Interviewer: The target is large ribosomal subunit protein uL6 from Cytophaga hutchinsonii.

Target sequence: MSRIGKLPVTLPEKVELSVSPSNLVTVKGPKGTLTQQVDVDIKVSVEDGKVVVARPTEQKRHKALHGLYRSLISNMVQGVSQGYKVELELVGVGYKATATNNILELSLGYSHGIFLKLPSEISASALTEKGKNPIVTLECIDKQLIGQVSAKIRSLRKIEPYKGKGVRFKGEVVRRKAGKTASK

Starting minibinder: EEIYEEEEDDDGFFVVVVEDDDKDDDDENHEKKIKRIKDLFKKLEEILGDDTLIIIYLFKKKR

Here is the predicted structure of the unmutated complex.
């Protein structure tokens, strides 16, 4: 009986979803178009402005696929409608960021410079307001791609737990260890 | 003389290591550095394809 997922994905007004005979899901919206190949055992349909992802059985494999594709389709719908935005804060003395023509230049306290060429699908900018930490802003409709790029940038200088220096998500709560620092 | 290292890291980025011979750190020198980096990205994209994720580390030359 539970061949339909727990919660349907609500389809915003300007977002269209279609399914090809080969079970390729296409999601079109104001910000662009994304596609996802779905396992032939999983049925995807649009009912009453909602996306319904159905599995044929209660087997563990089908339950896992059902959850996966519901999540992927939900991400695609949000991506093409609202988009994804990540703001990264550079915390540290002398840390700098400059973004020009999808080239991101970073100064993170190393003896070497760092330059990234970002995919054209990502819109990147950098801003340093007077007296504030530099902020790198990334925007993309592809959640996986923006996640990969933001994770890479964070890995270049991971937040250290004592002074809180490094690259973090803006507004991220950094857990600092008491008793590990020479002073409290 | 510049030294390049070309490898793919675990994050799917193609990594290039470049040495910078210039010892001056003024605006004219920085603009030359940026132009060199842009030219290197262009060359790498021609070889690797436009969809390749690329990171360049620019080191100061040591003796």
């Amino acid at each position: 009986m539970s061949r339909i997922g727990k919660l349907p994905v609500t389809l915003p007004e300007k977002v269209e979803l279609s399914v090809s005979p080969s079970n390729l899901v296409t999601v079109k919206g104001p910000k662009g178009t994304l596609t996802q190949q779905v396992d032939v055992d999983i049925k995807v349909s649009v009912e009453d402005g909602k996306v319904v992802v159905a599995r044929p059985t209660e087997q563990k494999r089908h339950k896992a696929l059902h959850g996966l594709y519901r999540s992927l389709i939900s991400n695609m719908v949000q991506g093409v409608s609202q988009g994804y935005k990540v703001e990264l804060e550079l915390v540290g003395v002398g840390y700098k960021a400059t973004a020009t023509n999808n080239i991101l230049e970073l100064s993170l306290g190393y003896s070497h410079g760092i330059f990234l060429k970002l995919p054209s699908e990502i819109s990147a900018s950098a801003l340093t307001e007077k007296g504030k930490n530099p902020i790198v802003t990334l925007e993309c409709i592809d959640k996986q791609l923006i996640g990969q790029v933001s994770a890479k940038i964070r890995s270049l200088r991971k937040i250290e737990p004592y002074k809180g220096k490094g690259v973090r998500f803006k507004g991220e709560v950094v857990r600092r260890k008491a008793g590990k620092t020479a002073s409290k | 003389e510049e030294i390049y290292e070309e490898e793919e890291d675990d994050d799917g980025f193609f990594v290039v290591v470049v040495e910078d011979d210039d010892k001056d750190d003024d605006d004219e020198n920085h603009e030359k550095k940026i132009k060199r980096i842009k030219d290197l990205f262009k060359k790498l994209e021609e070889i690797l394809g436009d969809d390749t994720l690329i990171i360049i580390y620019l080191f100061k030359k040591k003796r």

Every structure and outcome here reflects how a prediction model sees the interface, and none is a laboratory measurement.

What does H30→Y + I47→K + Y57→L do to the binder?

Designer: It scores above the start and becomes the working design. On the binder's helix, H30 only grazes target E105, whereas the longer Y30 rests on target T98 and hydrogen-bonds to T100. In the third strand, L57 preserves the tyrosine's packing against target H112 and I114, and helix position 47 has no lasting contact either way. Binder K33 gains a salt bridge to target E105, though binder I34 and I55 lose some packing. Better helix anchoring may explain the gain, but no mutation is isolated.

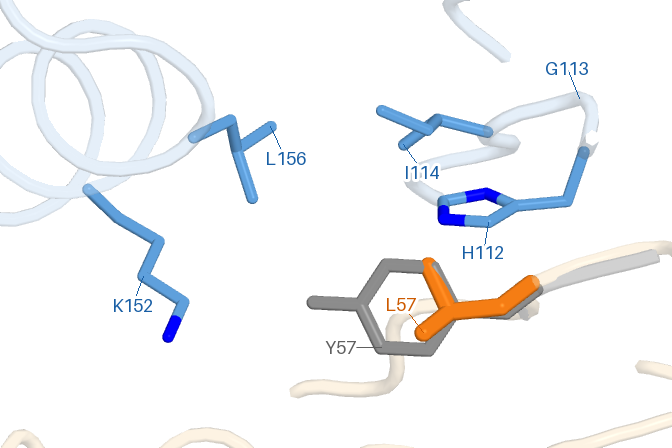
Y57→L near target H112, I114 and L156, with the old side chain gray, the new one orange and target residues blue. Only one of the repeated predictions is pictured each time, with dashes for its possible hydrogen bonds; the text goes by what most predictions agree on, which may be fewer bonds.

Interviewer: How does I37→V + I56→H + F59→P compare?

Designer: It scores far below the working design, and the model cannot place it reliably. Beforehand, helix residue I37 lies against target I103 and F115. In the third strand, I56 pairs its backbone with target F115, and F59 leans on target H112. Without a dependable structure, the cause stays open.

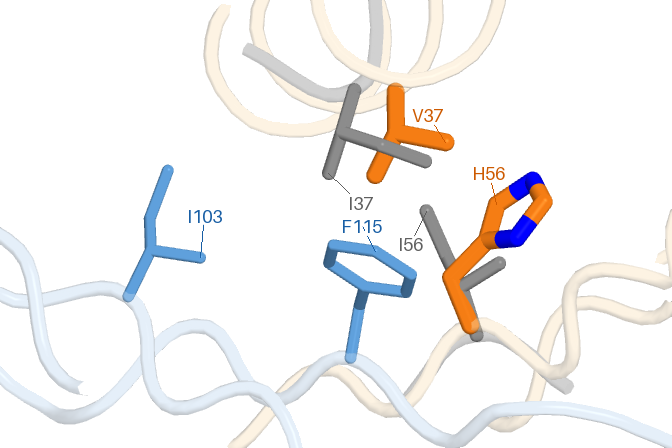
I56→H and I37→V beside target I103 and F115.

Interviewer: And K33→Y + I37→T + I56→A + L58→R?

Designer: That is predicted to be very damaging. Y33 still meets target F115 but lacks the charge for the E105 salt bridge. Binder positions 56 and 58 keep their backbone hydrogen bonds, so strand pairing alone seems insufficient. Smaller or more polar side chains probably give the target's F115 ring a poorer hydrophobic cover.

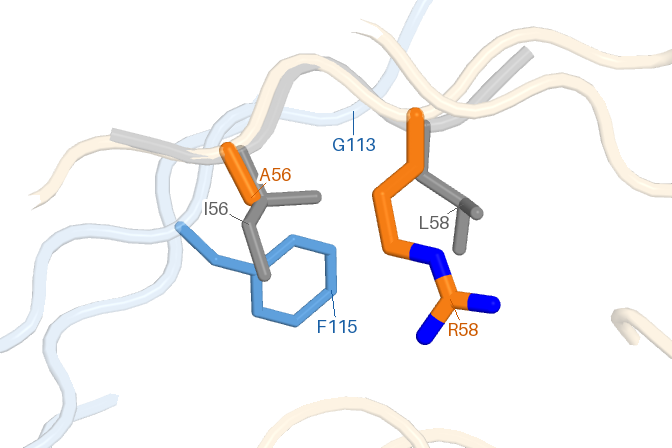
L58→R and I56→A with target G113 and F115.

Interviewer: What about D11→P + I34→L + K38→L + I56→Q?

Designer: It is computed to be strongly unfavorable. Loop residue D11 hydrogen-bonds through its backbone to target Q148 and forms a salt bridge with K152. Proline, lacking both an amide hydrogen and a charge, does neither. Q56 trades backbone pairing with target F115 for packing against I114 and L116. The two helix leucines change few contacts, making the loop and strand likelier causes.

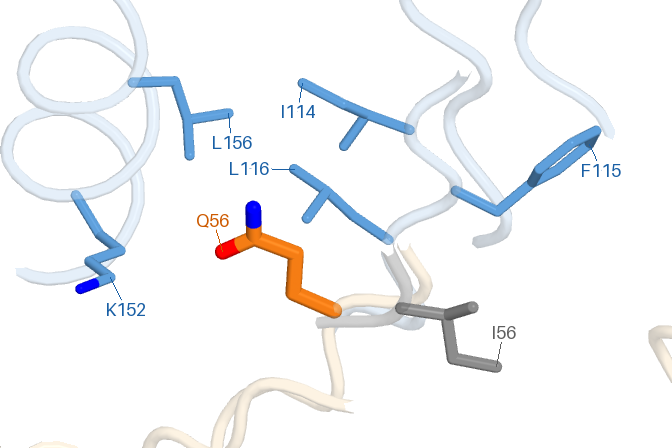
I56→Q among target I114, F115 and L116.

Interviewer: What happens with E6→V + V15→T + I37→V + F59→P?

Designer: The set is predicted to be advantageous, and all four mutations enter the working design. V37 keeps target F115 while releasing I103. P59 largely lets go of target H112, but neighboring binder K60 now hydrogen-bonds to target S107 and pairs backbones with S111. Proline's rigidity may help position it. Strand positions 6 and 15 have little or no target contact. I37→V and F59→P also appeared in the second variant, which casts suspicion on their partner there, I56→H.

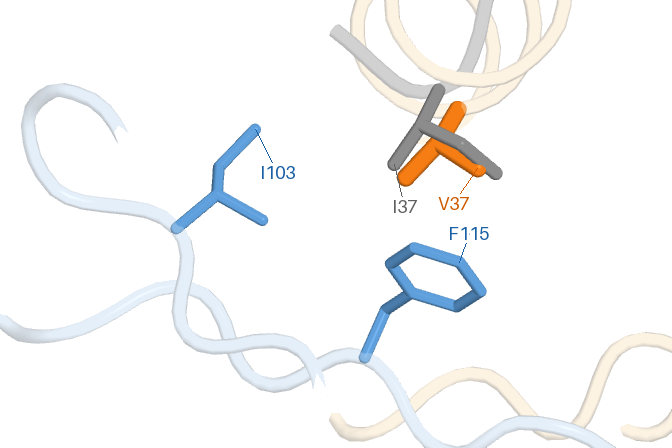
I37→V next to target I103 and F115.

Interviewer: How does G12→L + I34→L + I56→H fare?

Designer: By the model, it is less likely to bind. L12, in the second strand, reaches target P119, L145, Q148 and V149, and L34 settles against target T100 and I103. However, the binder shifts, H56 exchanges backbone pairing with target F115 for a hydrogen bond to H112, and binder D11 loses target Q148 and K152. The added hydrophobic contact apparently cannot replace those anchors.

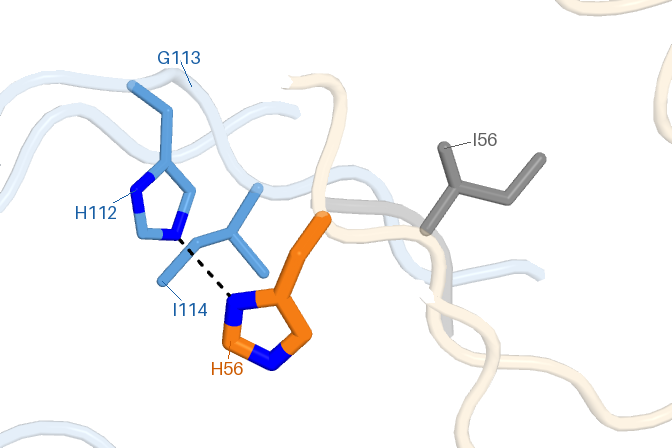
I56→H with target H112, G113 and I114, the old binder overlaid on the new pose.

Interviewer: And G12→L + T52→V + I56→H?

Designer: This one scores far below the working design. L12 contacts only target Q148, and loop residue V52 just brushes target K117. H56 again turns to target H112 and I114, and binder D11 again comes loose. Binder L53 gains a backbone bond to target K117, suggesting that the strand pairs differently.

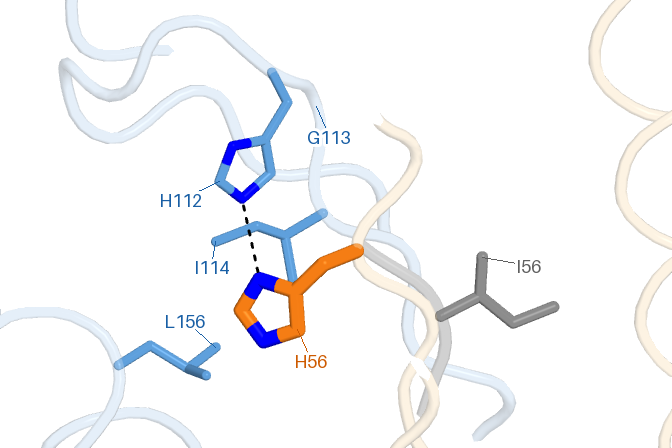
I56→H near target H112, I114 and L156, with the old binder superimposed on the new pose.

Interviewer: What about E7→L + G12→L + I56→H?

Designer: It is computed to be unfavorable. Position 7, in the first strand, has no stable target contact before or after. L12 meets target L145, Q148 and V149, while H56 again leaves target F115 for H112. As the binder shifts, its E8 and D10 bridge to target K152 and its D9 no longer does. All three variants sharing G12→L + I56→H disturb D11, but they cannot separate those two mutations.

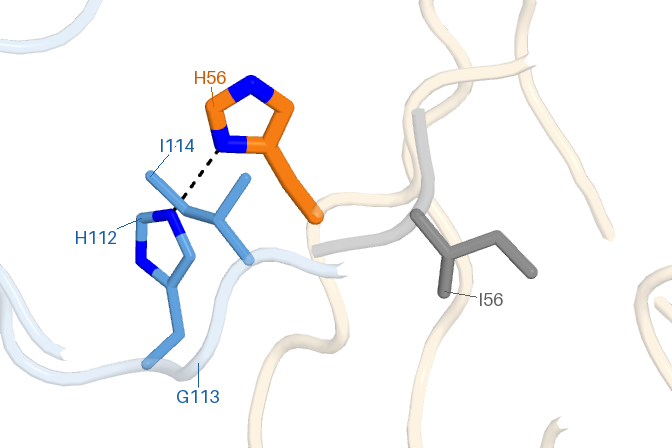
I56→H beside target H112, G113 and I114, with the old binder aligned to the new pose.

Interviewer: What does D11→Y + K33→M + F41→L + I55→Y do?

Designer: It is predicted to destabilize the complex greatly, and no trustworthy arrangement emerges. The mutations remove the charges that pair with target K152 and E105. They also shrink helix residue F41, which spans target I103, F115, L116 and K117, and enlarge strand residue I55, which sits against target L116 and K152. Any of these could contribute.

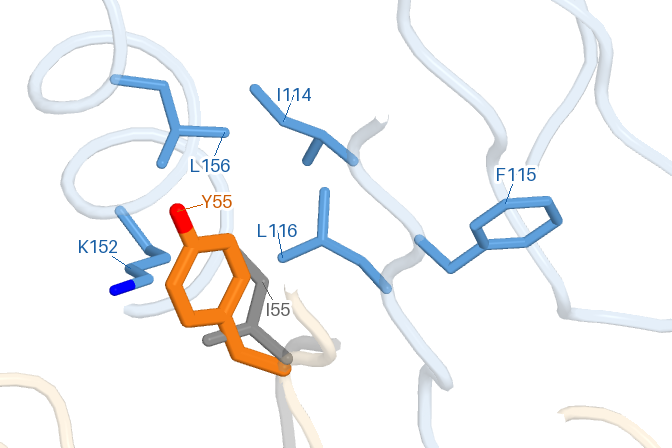
I55→Y with target I114, L116, K152 and L156.

Interviewer: How about K33→I + K43→R + L53→T?

Designer: It scores below the working design. I33 cannot form the salt bridge to target E105 and hardly reaches F115. In the third strand, L53 fits against target P119 and Q148, whereas the shorter, polar threonine only skims K117 and P119. Binder D11 also detaches, perhaps because L53 supports that corner. Helix position 43 makes no steady contact either way.

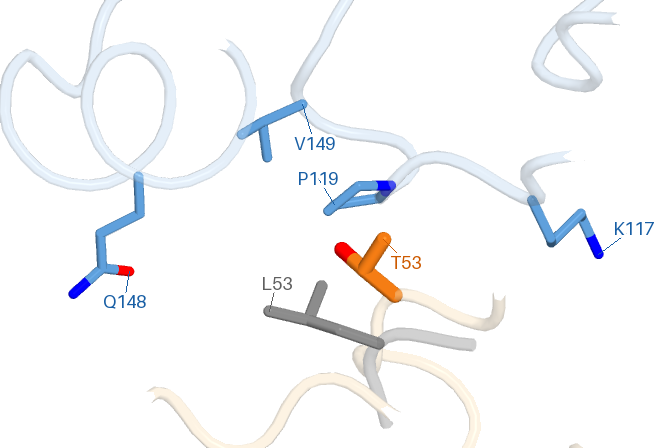
L53→T among target K117, P119, Q148 and V149.

Interviewer: And D9→N + E45→D + L58→V + P59→A?

Designer: Together they are predicted to be highly damaging. Neutral N9, in the first strand, gives up the salt bridge to target K152. On the helix, D45 retains the bridge to target K117 but loses glutamate's packing there. V58 keeps the leucine's contacts, yet beside A59, binder K60 loses its bonds to target S107 and S111. That fits a positioning role for proline without proving one.

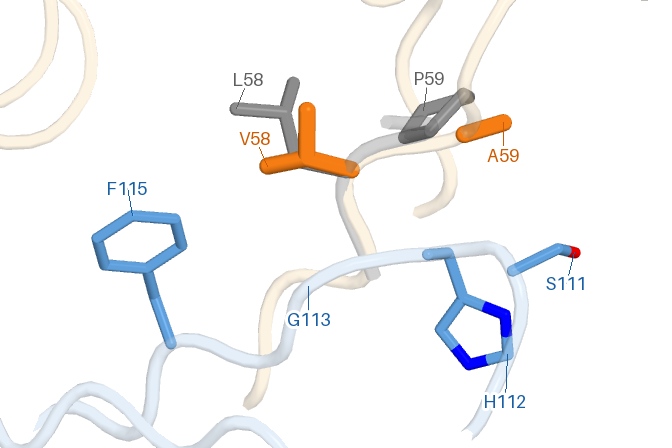
L58→V and P59→A alongside target S111, H112, G113 and F115.

Interviewer: What comes of I34→T + V37→Y + I56→N + L57→F?

Designer: The model finds binding much less likely and settles on no clear placement. In the working design, V37 and I56 both engage target F115, and L57 lies against target H112 and I114. Tyrosine might crowd the F115 ring, and asparagine suits a strand less well than isoleucine, but both explanations are conjecture.

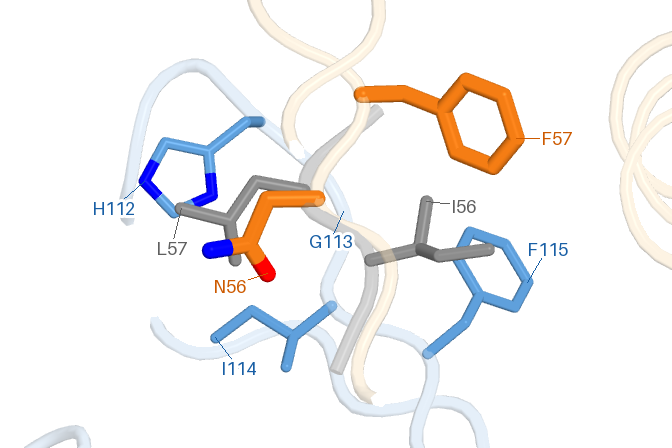
L57→F and I56→N near target H112, I114 and F115, with the variant overlaid on the earlier design's pose.

Interviewer: How does G12→A + E45→T + I54→K + K60→R compare?

Designer: It is computed to be very unfavorable. T45 loses the salt bridge to target K117, although strand residue K54 gains a backbone bond there. In the loop, R60 keeps the pairing with target S111 but drops the hydrogen bond to S107. A12 finds no lasting contact, and binder D9 and D11 lose interactions with target K152. The scattered polar losses seem to outweigh the gains.

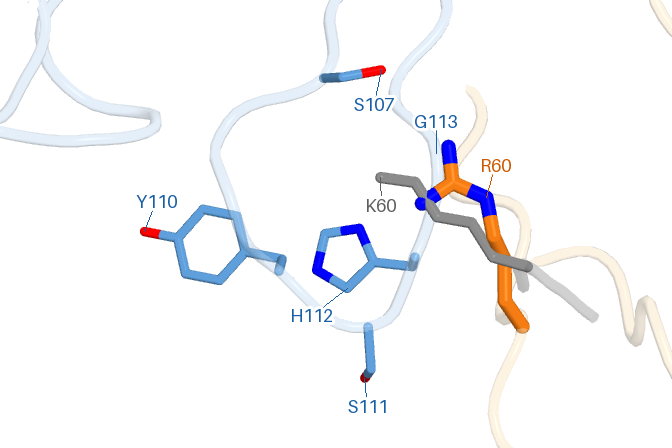
K60→R with target S107, S111 and H112.

Interviewer: What about D9→E + D11→P + L58→K?

Designer: That scores far below the working design. E9 preserves the salt bridge to target K152, but P11 again forfeits target Q148 and K152. K58 maintains its backbone bond to target G113 while losing the packing on F115. Binder K33 and K38 lose contacts too, so L58 may help seat the helix, though the proline could also be responsible.

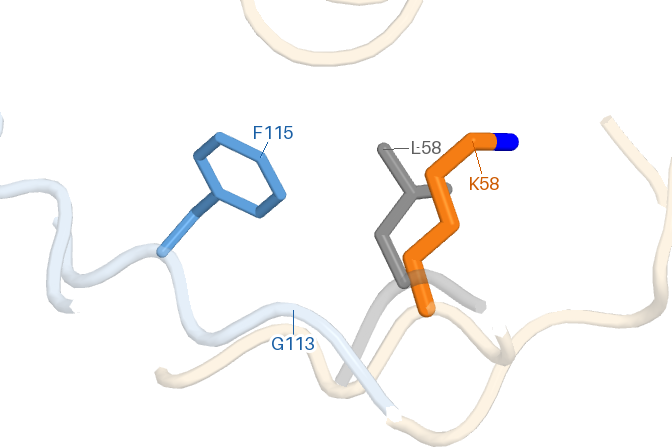
L58→K beside target G113 and F115.

Interviewer: And K33→I + I56→K + L58→K?

Designer: A large destabilization of the complex is predicted, with the binder's position left uncertain. The charge that pairs with target E105 is gone, and two lysines replace hydrophobic residues where the strand runs along target G113 and F115. Burying charges there would plausibly be costly.

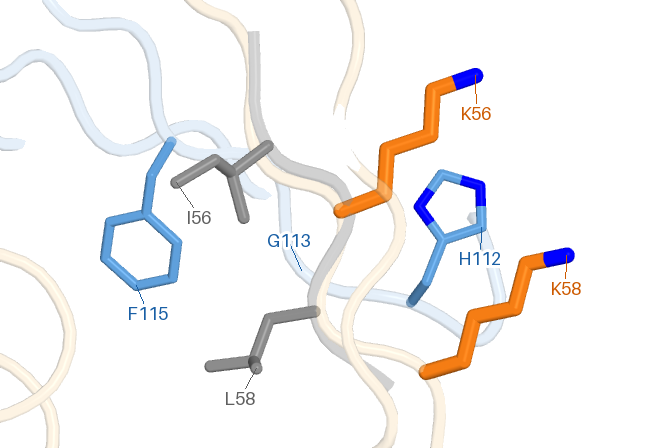
I56→K and L58→K with target H112, G113 and F115.

Interviewer: What does V37→A + I55→K + I56→N give?

Designer: A design far less likely to bind, by the model, and no reliable structure to inspect. Alanine offers target F115 less surface than V37 does. Lysine brings a positive charge to where I55 meets target L116 and the already positive K152, and N56 may weaken the pairing strand.

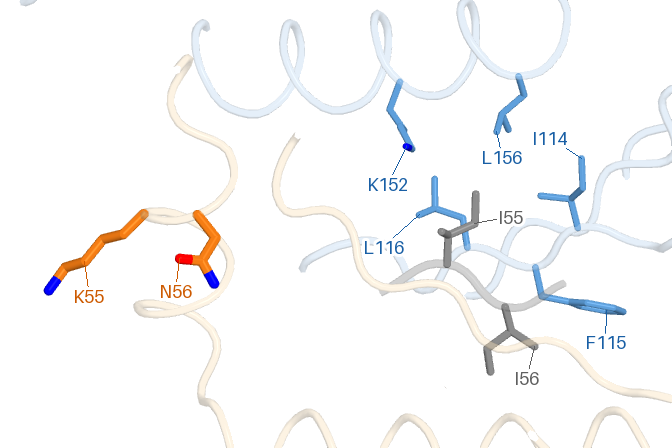
I55→K and I56→N near target F115, L116 and K152, with the variant superimposed on the earlier design's pose.

Interviewer: How does F41→Y + I54→F + I55→T + K60→I fare?

Designer: It is predicted to be severely damaging. Y41 hydrogen-bonds to the backbone of target F115 and K117 but stops packing against F115 and L116. F54 gains a backbone bond to target K117, T55 loses target K152, and I60 cannot hydrogen-bond to target S107 through its side chain. The new bonds may not repay the cost of putting hydroxyl groups into hydrophobic contacts, though the contacts alone don't explain so large a drop.

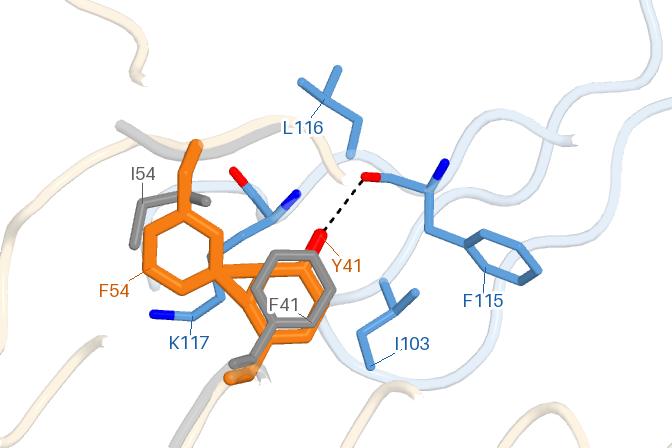
F41→Y and I54→F among target I103, F115, L116 and K117.

Interviewer: Which design is best overall?

Designer: The one carrying E6→V + V15→T + H30→Y + I37→V + I47→K + Y57→L + F59→P, from the first and fifth variants. It scores far above the start, and its interface is predicted with confidence.

Final sequence: EEIYEVEEDDDGFFTVVVEDDDKDDDDENYEKKIKRVKDLFKKLEEKLGDDTLIIILLPKKKR

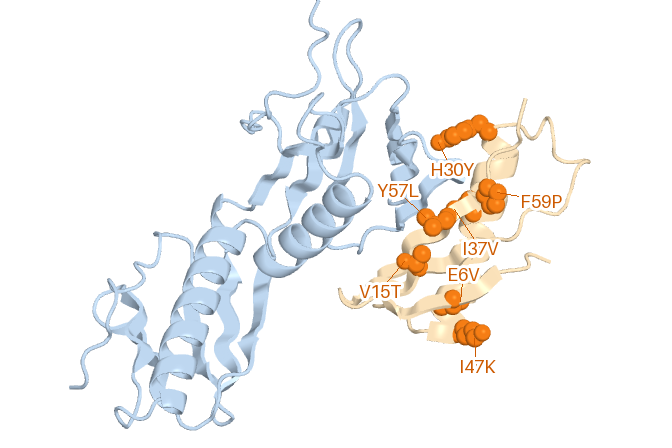
The whole final complex, with the target pale blue, the binder pale orange and side chains that differ from the start as orange spheres.

Interviewer: So what does this target want from a binder?

Designer: The predictions favor a strand paired along the target's backbone, with binder I56, L58 and the following loop's K60 bonding to target F115, G113 and S111 respectively. They favor aliphatic side chains at binder positions 53 and 55 through 58, with V37 and F41 completing a hydrophobic cover over target F115. P59 may help hold K60 near target S107.

Around that center, they favor complementary polar groups: binder D9 and D11 for target K152, binder E45 for target K117, binder K33 for target E105, and binder Y30 for target T100 and E105.

They argue against proline at binder position 11, removing those charges, and putting polar or charged residues at 55, 56 or 58. Every variant replacing I56 scores lower, although mutations always come in groups, so each single-position preference is an inference. In these predictions, new contacts do not rescue a variant that loses the strand pairing at 56 or the hold of the acidic loop.